Target: YdeI/OmpD-associated family protein, from Bacteria. MVGSIVTVKANGRWDAAYESQKSATIPPDLAAALEQHEQAKQAFSQLDKTAQYAVFLPLLKATTAKSRTTQLQKAIAKLEAVR

Starting binder, an 88-residue three-helix minibinder: SPSFEENMAYAAELLAMYRQLLRDLAEMGDEAAAAVIEDAFDFLKELVRELRENRDDEEARRGIRARMEILRPWAEHLAEDVRRKRAQ

A model of the two together, with the target as the first chain:
């Protein structure tokens, strides 16, 4: 169970612990949007890593601010459609 | 700031990681995960092409490196997950 993750601040052997914290290293705009959409946030946290990757990969591909905003809205809508 | 050569070396390592992930997922028959990783691998190949086309453009190199730096921890994460699943 990963709910209470060990956040160890020493370098090196922290990479695995930081992976749990680094689910927060997803694109900052996605992270901010998830904070505003509790249902989407809960859905995202329940996805496995491959599914999480599928959610944010379109954001990485977007080359304009308008396109990125559109992809962000799509990601939230998709996540909110999941129970 | 990393040179073109340093970025190319970083990219080569990342390509190898994603290529291995694709092989492993195919062997496991995990079609859904394989499709996601294939999409990421194709994007990484596009980033490498852009790196070569913009060799002398420092701003472009920084943007490409930033994307690769996001892709790397996810590759490491997924490789660990694959390794764990195959150890059954």
């Amino acid at each position: 169970m990963v709910g209470s993750i060990v956040t160890v601040k020493a370098n090196g052997r922290w990479d695995a612990a930081y992976e749990s914290q680094k689910s927060a290293t997803i694109p900052p705009d996605l992270a901010a949007a998830l904070e505003q959409h509790e249902q989407a946030k809960q859905a995202f946290s329940q996805l496995d890593k491959t599914a999480q990757y599928a959610v944010f990969l379109p954001l990485l591909k977007a080359t304009t601010a308008k396109s990125r905003t559109t992809q962000l809205q799509k990601a939230i809508a998709k996540l909110e459609a999941v129970r | 700031s990393p040179s073109f050569e340093e970025n190319m070396a970083y990219a080569a390592e990342l390509l190898a990681m994603y290529r291995q992930l694709l092989r492993d997922l195919a062997e496991m028959g995990d079609e859904a995960a394989a499709a996601v990783i294939e999409d990421a691998f194709d994007f990484l190949k596009e980033l490498v092409r852009e790196l070569r086309e913009n060799r002398d453009d420092e701003e472009a190199r920084r943007g490409i490196r930033a994307r690769m730096e996001i892709l790397r921890p996810w590759a490491e994460h997924l490789a660990e997950d694959v390794r764990r699943k195959r150890a059954q």

Every structure here is a computed model, and every effect on binding is read from a computed score of the interface; nothing was measured at the bench.

## Round 1: L to Y at position 78

The mutation is L to Y at position 78 of the binder. For the L78Y variant, the interface with the target is predicted to bind no differently, so the running best stays as it is.

Position 78 is on helix 3, where the leucine rests against K49 and Y53 of the target. The tyrosine keeps K49, gives up Y53, and turns to the target's T50, touching it and forming an H-bond. A plausible reading is that the new polar contact roughly pays for the lost greasy one.

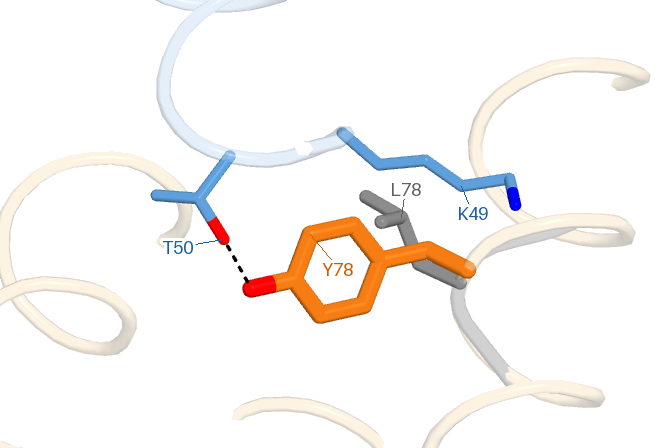
Close-up of L to Y at position 78, with the old side chain in gray, the new one in orange and the target's K49 and T50 in blue. Throughout, dashed lines are the polar contacts of just the one model drawn; the text counts only contacts that most of the models share.

## Round 2: W to F at position 74

The mutation is W to F at position 74. There is reason to expect that it makes binding to the target neither stronger nor weaker, and the running best is unchanged.

W74, on helix 3, lies across four target residues: K49, Q52, Y53 and F56. The smaller phenylalanine holds only Y53. The modelled pose also shifts, and two other binder residues let go of Y53: Y18 loses both its H-bond and its packing, and V36 loses its contact. On contacts alone this looks like a loss, and they don't explain why the prediction comes out level.

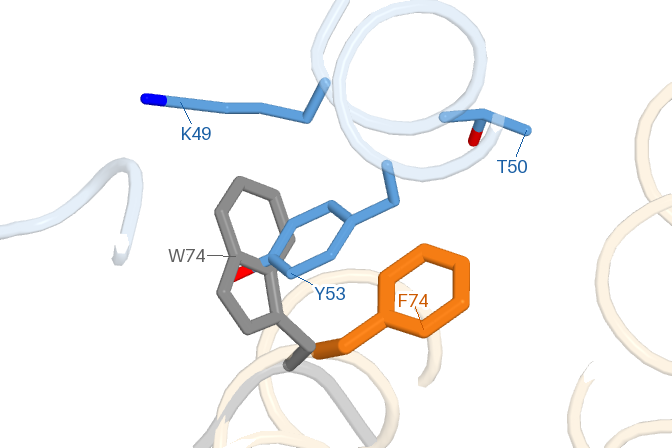
Close-up of W to F at position 74, with the target's K49, T50 and Y53.

## Round 3: D to N at position 39, R to F at position 67

Two mutations go in together: D to N at position 39 and R to F at position 67. The association of this double mutant with the target is predicted to be on par with the running best, which stays in place.

On helix 2, D39 touches the target's L57 and forms a salt bridge with K61. Asparagine has no charge, so the salt bridge becomes an H-bond, while the L57 contact remains. On helix 3, R67 makes an H-bond to the backbone of the target's L60. Phenylalanine can't do that, but it nestles against W14, A17 and L60 instead. The pose shifts, and the binder's L71 loses L60. Perhaps greasy contact offsets lost polar contact, though the pair can't be separated.

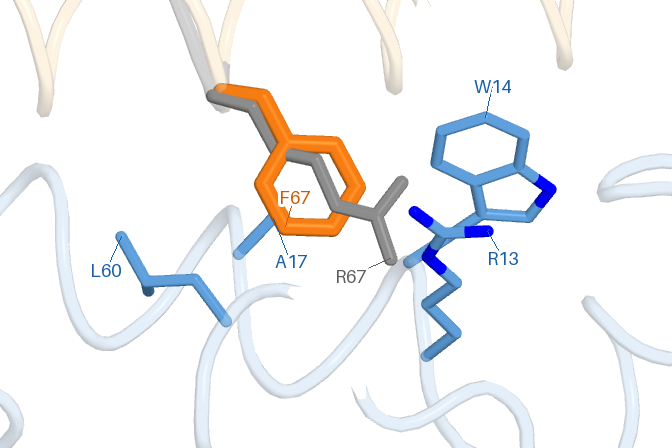
Close-up of R to F at position 67, with the target's R13, W14, A17 and L60.

## Round 4: H to I at position 77

The mutation is H to I at position 77. Variant H77I is predicted to behave as an improved binder, and it becomes the new running best.

Position 77 is on helix 3, facing the target's K49. The histidine touches only that lysine. The isoleucine keeps the contact and adds A24. The likely reason is polarity: a greasy side chain suits the small, nonpolar alanine and can also lie along the carbon chain of the lysine, whereas histidine is polar and can carry a positive charge of its own.

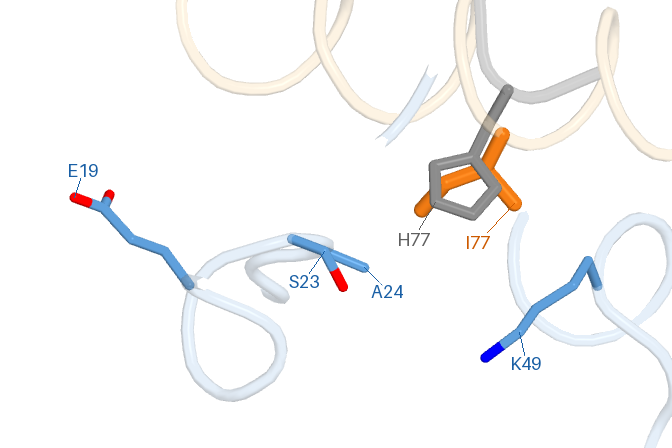
Close-up of H to I at position 77, with the target's E19, S23, A24 and K49.

## Round 5: E to L at position 50, R to K at position 72

This round pairs E to L at position 50 with R to K at position 72. Against the target, the pair makes for a better binder by prediction, and both mutations are carried forward.

Position 50 is on helix 2 and position 72 on helix 3. Neither has a steady contact with the target, before or after the change. Elsewhere, the binder's R67 now sits near the target's R68, a pairing of like charges, and L71 loses its contact with Y53. Neither shift looks helpful, so the contacts don't account for the gain. Nor can it be assigned to one mutation or the other.

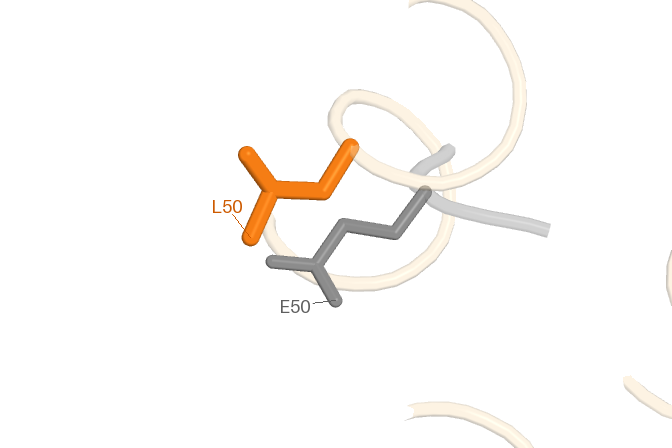
Close-up of E to L at position 50, where no target residue is close enough to be drawn.

## Round 6: W to F at position 74

W to F at position 74 returns, now on the updated binder. For this variant, the interface with the target is predicted to bind much worse, and the running best stays.

The phenylalanine keeps K49, Y53 and F56 of the target and loses Q52. The pose shifts, with L71 gaining Y53 and I77 gaining T25. That is a modest loss beside a large predicted penalty. The smaller ring may fill the site less well, but the contacts don't show why the same swap came out level on the starting design.

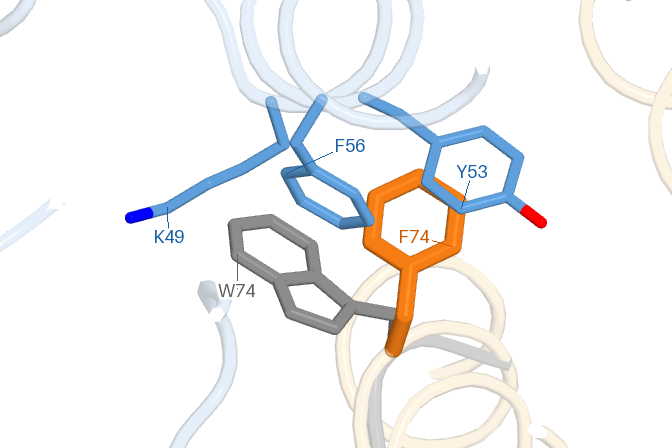
Close-up of W to F at position 74 on the updated binder, with the target's K49, Y53 and F56.

## Round 7: I to V at position 77

The mutation is I to V at position 77. There is reason to expect that it leaves binding to the target neither stronger nor weaker, so the isoleucine stays in the running best.

Valine is one carbon shorter but just as greasy, and it keeps the contact with the target's K49. Nearby on helix 2, F43 picks up L57. The inference is simple: at this position a branched, nonpolar side chain does the job, and its exact length matters little.

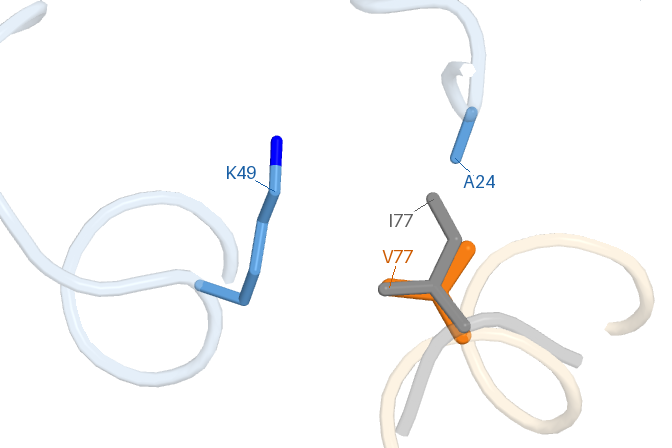
Close-up of I to V at position 77, with the target's A24 and K49.

## Round 8: A to S at position 33, R to W at position 84

Two mutations are tried: A to S at position 33 and R to W at position 84. The association with the target is predicted to be on par with the running best, which is kept.

A33, on helix 2, touches the target's T50. Serine is nearly as small, keeps that contact and adds an H-bond to the same threonine. Position 84, on helix 3, has no steady contact with the target as arginine or as tryptophan. L71 also gains Y53. The extra H-bond brings no predicted benefit, perhaps because serine and threonine can both satisfy themselves with water when apart.

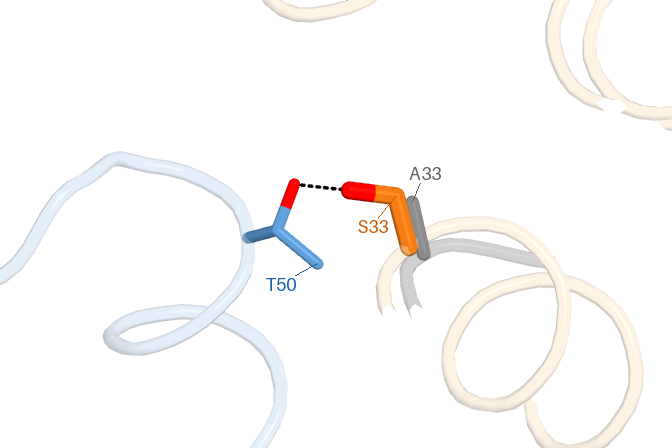
Close-up of A to S at position 33, with the target's T50.

## Round 9: L to Y at position 25

The mutation is L to Y at position 25. Variant L25Y is predicted to behave as an improved binder, and it becomes the new running best.

Position 25 is on helix 1, where the leucine has no steady contact with the target. The larger tyrosine reaches T50. The pose shifts too: on helix 3, D81 comes against the target's K49 and K85 forms a salt bridge with D48, while V36 lets go of T50. A fair inference is that the tyrosine's added size lets helix 1 take part here, with the new charge pairing possibly helping.

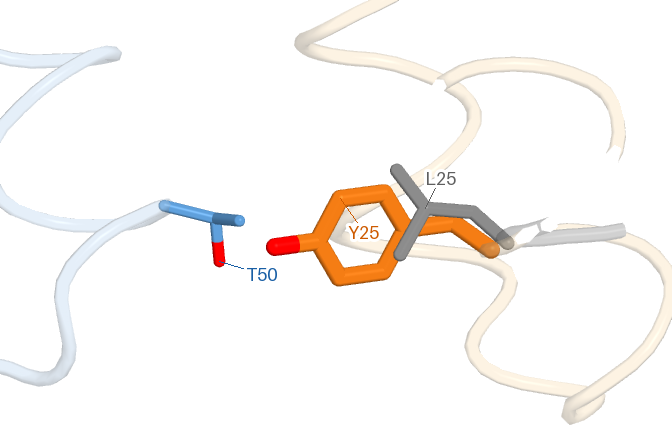
Close-up of L to Y at position 25, with the target's T50.

## Round 10: F to Y at position 43, D to S at position 81

The mutations are F to Y at position 43 and D to S at position 81. Against the target, the pair makes for a much worse binder by prediction, and neither is kept.

On helix 2, F43 lies against the target's L57, L60 and K61; the tyrosine loses L57. On helix 3, D81 touches K49 but also sits near D48, a like charge. Serine touches neither. The pose shifts, K85 loses its salt bridge with D48, I70 loses P27, and L71 gains Y53. Losing the opposite charge beside K49 may hurt, but the two mutations can't be told apart.

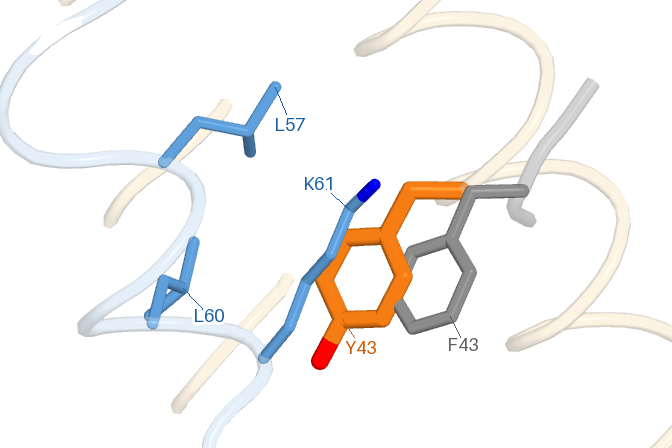
Close-up of F to Y at position 43, with the target's L57, L60 and K61.

## Round 11: E to K at position 46

The mutation is E to K at position 46. For the E46K variant, the interface with the target is predicted to bind no differently, and the running best stands.

Position 46 is on helix 2, at the margin of the interface. The glutamate only grazes the target's M1, and the lysine has no steady contact at all. The pose shifts a little and P73 of the binder gains T25. Reversing a charge matters little, presumably because nothing on the target is engaging it.

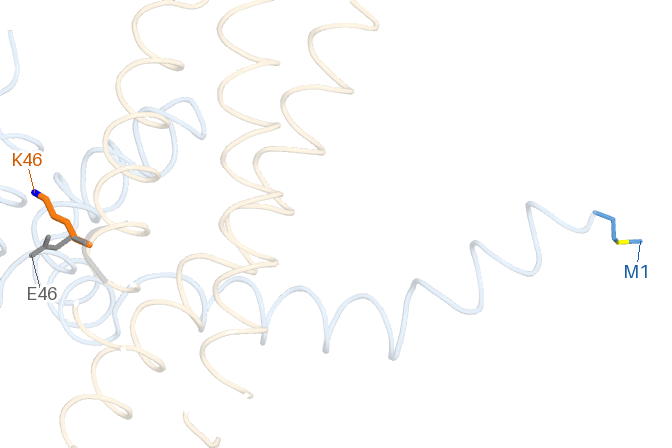
Close-up of E to K at position 46, with the target's M1.

## Round 12: L to E at position 71

The mutation is L to E at position 71. There is reason to expect that it makes binding to the target much weaker, so the leucine stays.

L71, on helix 3, sits against the target's L60. The glutamate still touches L60 and even gains Y53, with an H-bond as well. But the pose shifts: I70 loses P27, and W74 loses I26 and K49. The likely cause is a negative charge placed against a greasy leucine, a cost that one new H-bond doesn't cover.

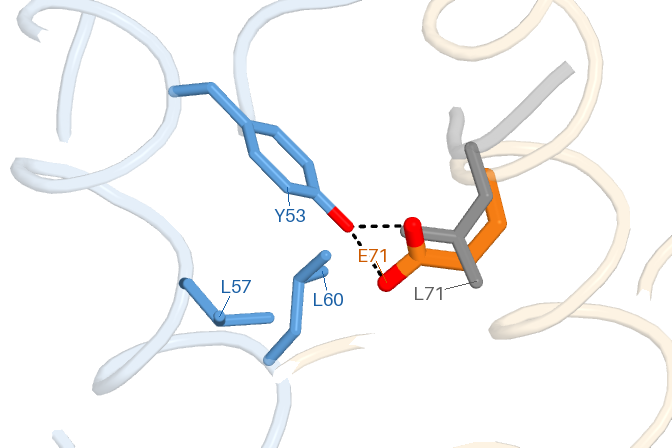
Close-up of L to E at position 71, with the target's Y53, L57 and L60.

## Round 13: E to D at position 59

The mutation is E to D at position 59. The association of E59D with the target is predicted to be on par with the running best, which doesn't change.

Position 59 is on helix 3, near the start of the target chain. The glutamate makes only slight contact with G3 and V6. Aspartate has the same charge on a shorter side chain, and it makes no steady contact. The pose shifts without any other contact changing. With so little at stake here, a level result is unsurprising.

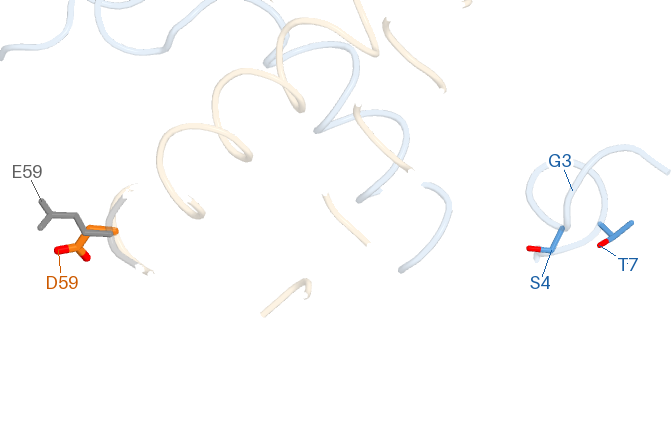
Close-up of E to D at position 59, with the target's G3, S4 and T7.

## Round 14: R to W at position 67

The mutation is R to W at position 67. Variant R67W is predicted to behave as a badly compromised binder, and the arginine stays.

In the running best, R67 touches the target's I5 and L60 and forms H-bonds to the backbone of L60 and A62, despite having R68 close by. Tryptophan keeps only L60. The pose shifts: I37 gains Y53, A40 gains L57 and I70 gains F56, while I70 loses P27 and W74 loses I26 and K49. The lost H-bonds are a likely part of the cost. Phenylalanine in round 3 gave up less, since the arginine then had just one.

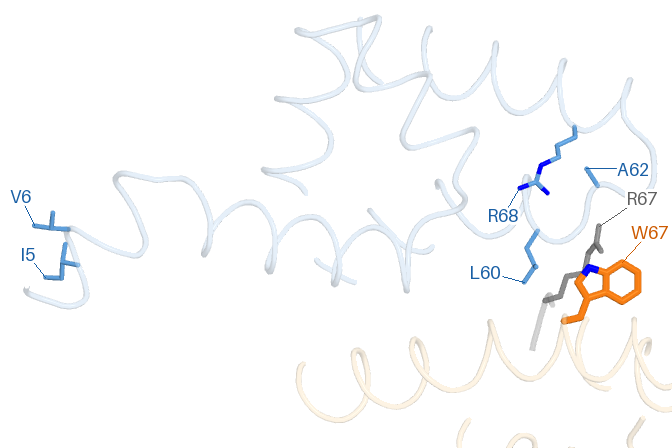
Close-up of R to W at position 67, with the target's I5, V6, L60, A62 and R68.

## Round 15: E to V at position 69, L to F at position 78

The mutations are E to V at position 69 and L to F at position 78. Against the target, they make for a much worse binder by prediction, and both are dropped.

Both positions are on helix 3. Position 69 has no steady target contact either way, and F78 touches the same K49, T50 and Y53 that L78 does. The changes lie elsewhere, as the pose shifts: Y25 and A33 lose T50, V36 trades A54 for T50, and L71 gains Y53. The bulkier ring may push the helices out of place, but the pair leaves that open.

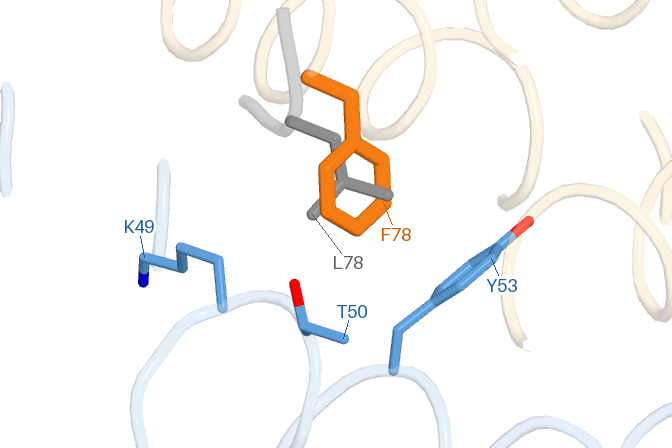
Close-up of L to F at position 78, with the target's K49, T50 and Y53.

## Round 16: W to D at position 74

The mutation is W to D at position 74. For the W74D variant, the interface with the target is predicted to bind much worse, and the tryptophan stays.

By this point W74 touches T25, I26, K49, Q52, Y53 and F56 of the target and forms an H-bond to the backbone of T25. The aspartate reaches only A24 and Y53. In the shifted pose, I70 loses P27, I77 loses K49, and the binder's D30 comes near D48, another negative charge. The inference is that a small, charged side chain can't replace a large aromatic one across this surface.

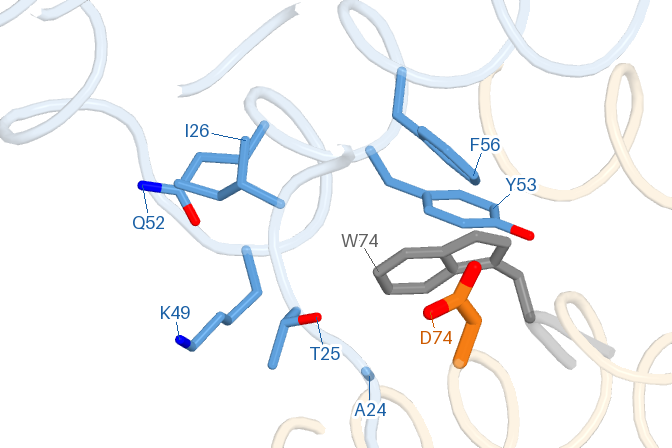
Close-up of W to D at position 74, with the target's A24, T25, I26, K49, Q52, Y53 and F56.

## Round 17: I to H at position 77

The mutation is I to H at position 77, restoring the starting residue. There is reason to expect that it makes binding to the target much weaker, so the isoleucine stays.

The histidine touches A24 but loses K49. With the pose shift, D81 also leaves K49 and K85 loses its salt bridge with D48, while L71 gains Y53. This agrees with rounds 4 and 7: a nonpolar side chain appears to suit this spot beside a lysine better than a polar one that can itself become positive.

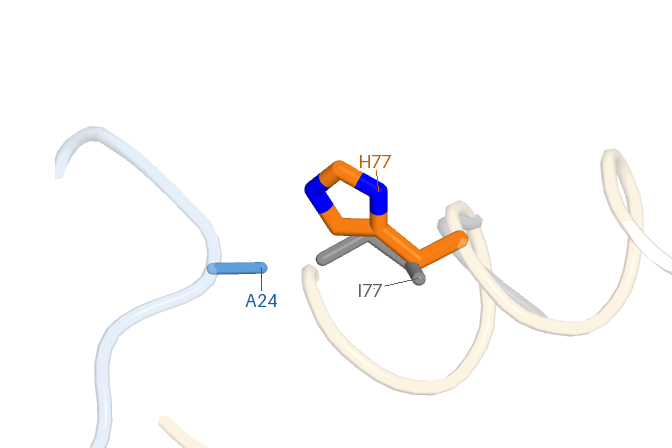
Close-up of I to H at position 77, with the target's A24.

## Round 18: L to W at position 50, I to Q at position 70

The mutations are L to W at position 50 and I to Q at position 70. The association with the target is predicted to be disfavored relative to the running best, and neither is kept.

On helix 2, L50 now rests on the target's M1, and the tryptophan loses that contact. On helix 3, I70 sits against P27 and L60; glutamine keeps only L60. The pose shifts, W74 loses I26 and K49, and I37 and A40 gain Y53 and L57. A polar side chain is a poor match for proline and leucine, which may explain part of the drop, but the tryptophan could share the blame.

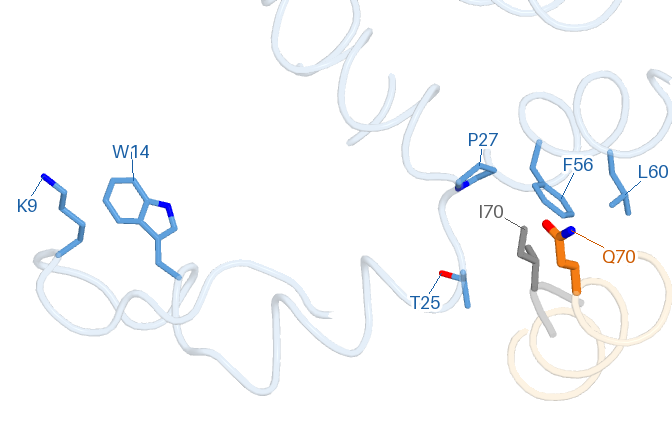
Close-up of I to Q at position 70, with the target's K9, W14, T25, P27, F56 and L60.

## Round 19: G to Q at position 63

The mutation is G to Q at position 63. Variant G63Q is predicted to behave as a binder equivalent to the running best, which is kept.

Position 63 is on helix 3, where the glycine barely meets the target's V6. The glutamine reaches R13 and W14. In exchange, R67 loses its packing on L60 and I70 loses P27. New contact at the edge seems to be balanced by loosened contact nearer the middle.

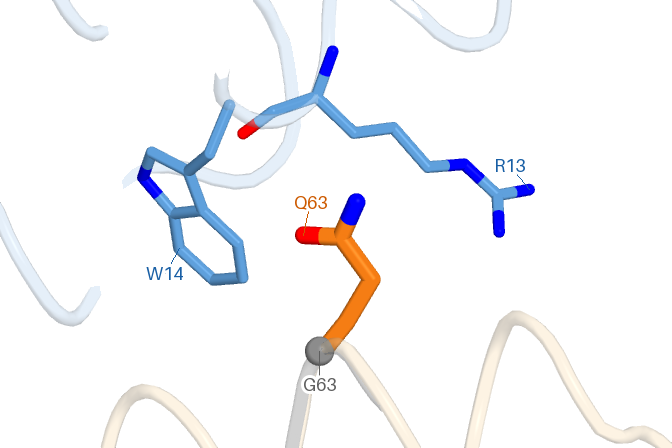
Close-up of G to Q at position 63, with the target's R13 and W14.

## The final design

The best design overall is the one from round 9. It carries L25Y, E50L, R72K and H77I, and is predicted to bind far better than the starting binder.

Final binder: SPSFEENMAYAAELLAMYRQLLRDYAEMGDEAAAAVIEDAFDFLKELVRLLRENRDDEEARRGIRARMEILKPWAEILAEDVRRKRAQ

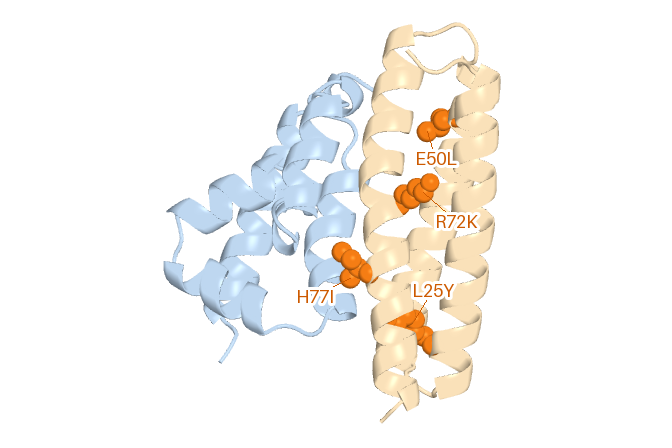
The whole final complex, with the target in pale blue, the binder in pale orange, and the side chains that differ from the start as orange spheres.

## What this target wants from a binder

The predictions favor a mostly greasy helix 3 laid against the target's K49, Y53 and L60, with polar groups at a few chosen points. Position 74 wants tryptophan: aspartate fares much worse, and phenylalanine does too on the improved binder, though not on the starting one. Position 77 wants a branched, nonpolar side chain, either isoleucine or valine, and not histidine. Position 71 wants leucine rather than a negative charge.

Position 67 favors arginine, which reaches the backbone of L60 and A62. Tryptophan there is much worse in the improved binder, while phenylalanine came out level in the starting one, alongside a second mutation. On helix 1, tyrosine at position 25 is favored for reaching T50.

Other lessons are less certain because mutations came in pairs. Phenylalanine at 43, aspartate at 81 and isoleucine at 70 all look worth keeping, as does leucine at 78, where tyrosine was also tolerated in the starting design. The gain from leucine at 50 and lysine at 72 is shared and unexplained. The charge pairs, D39 with the target's K61 and K85 with its D48, look sensible, but neither was tested alone.

The edges are forgiving: changes at 46, 59 and 63 make little predicted difference. What to avoid is putting charge or polarity into the greasy middle of helix 3, or judging a mutation by its own contacts alone, since several of the large predicted losses come with a shift of the whole pose.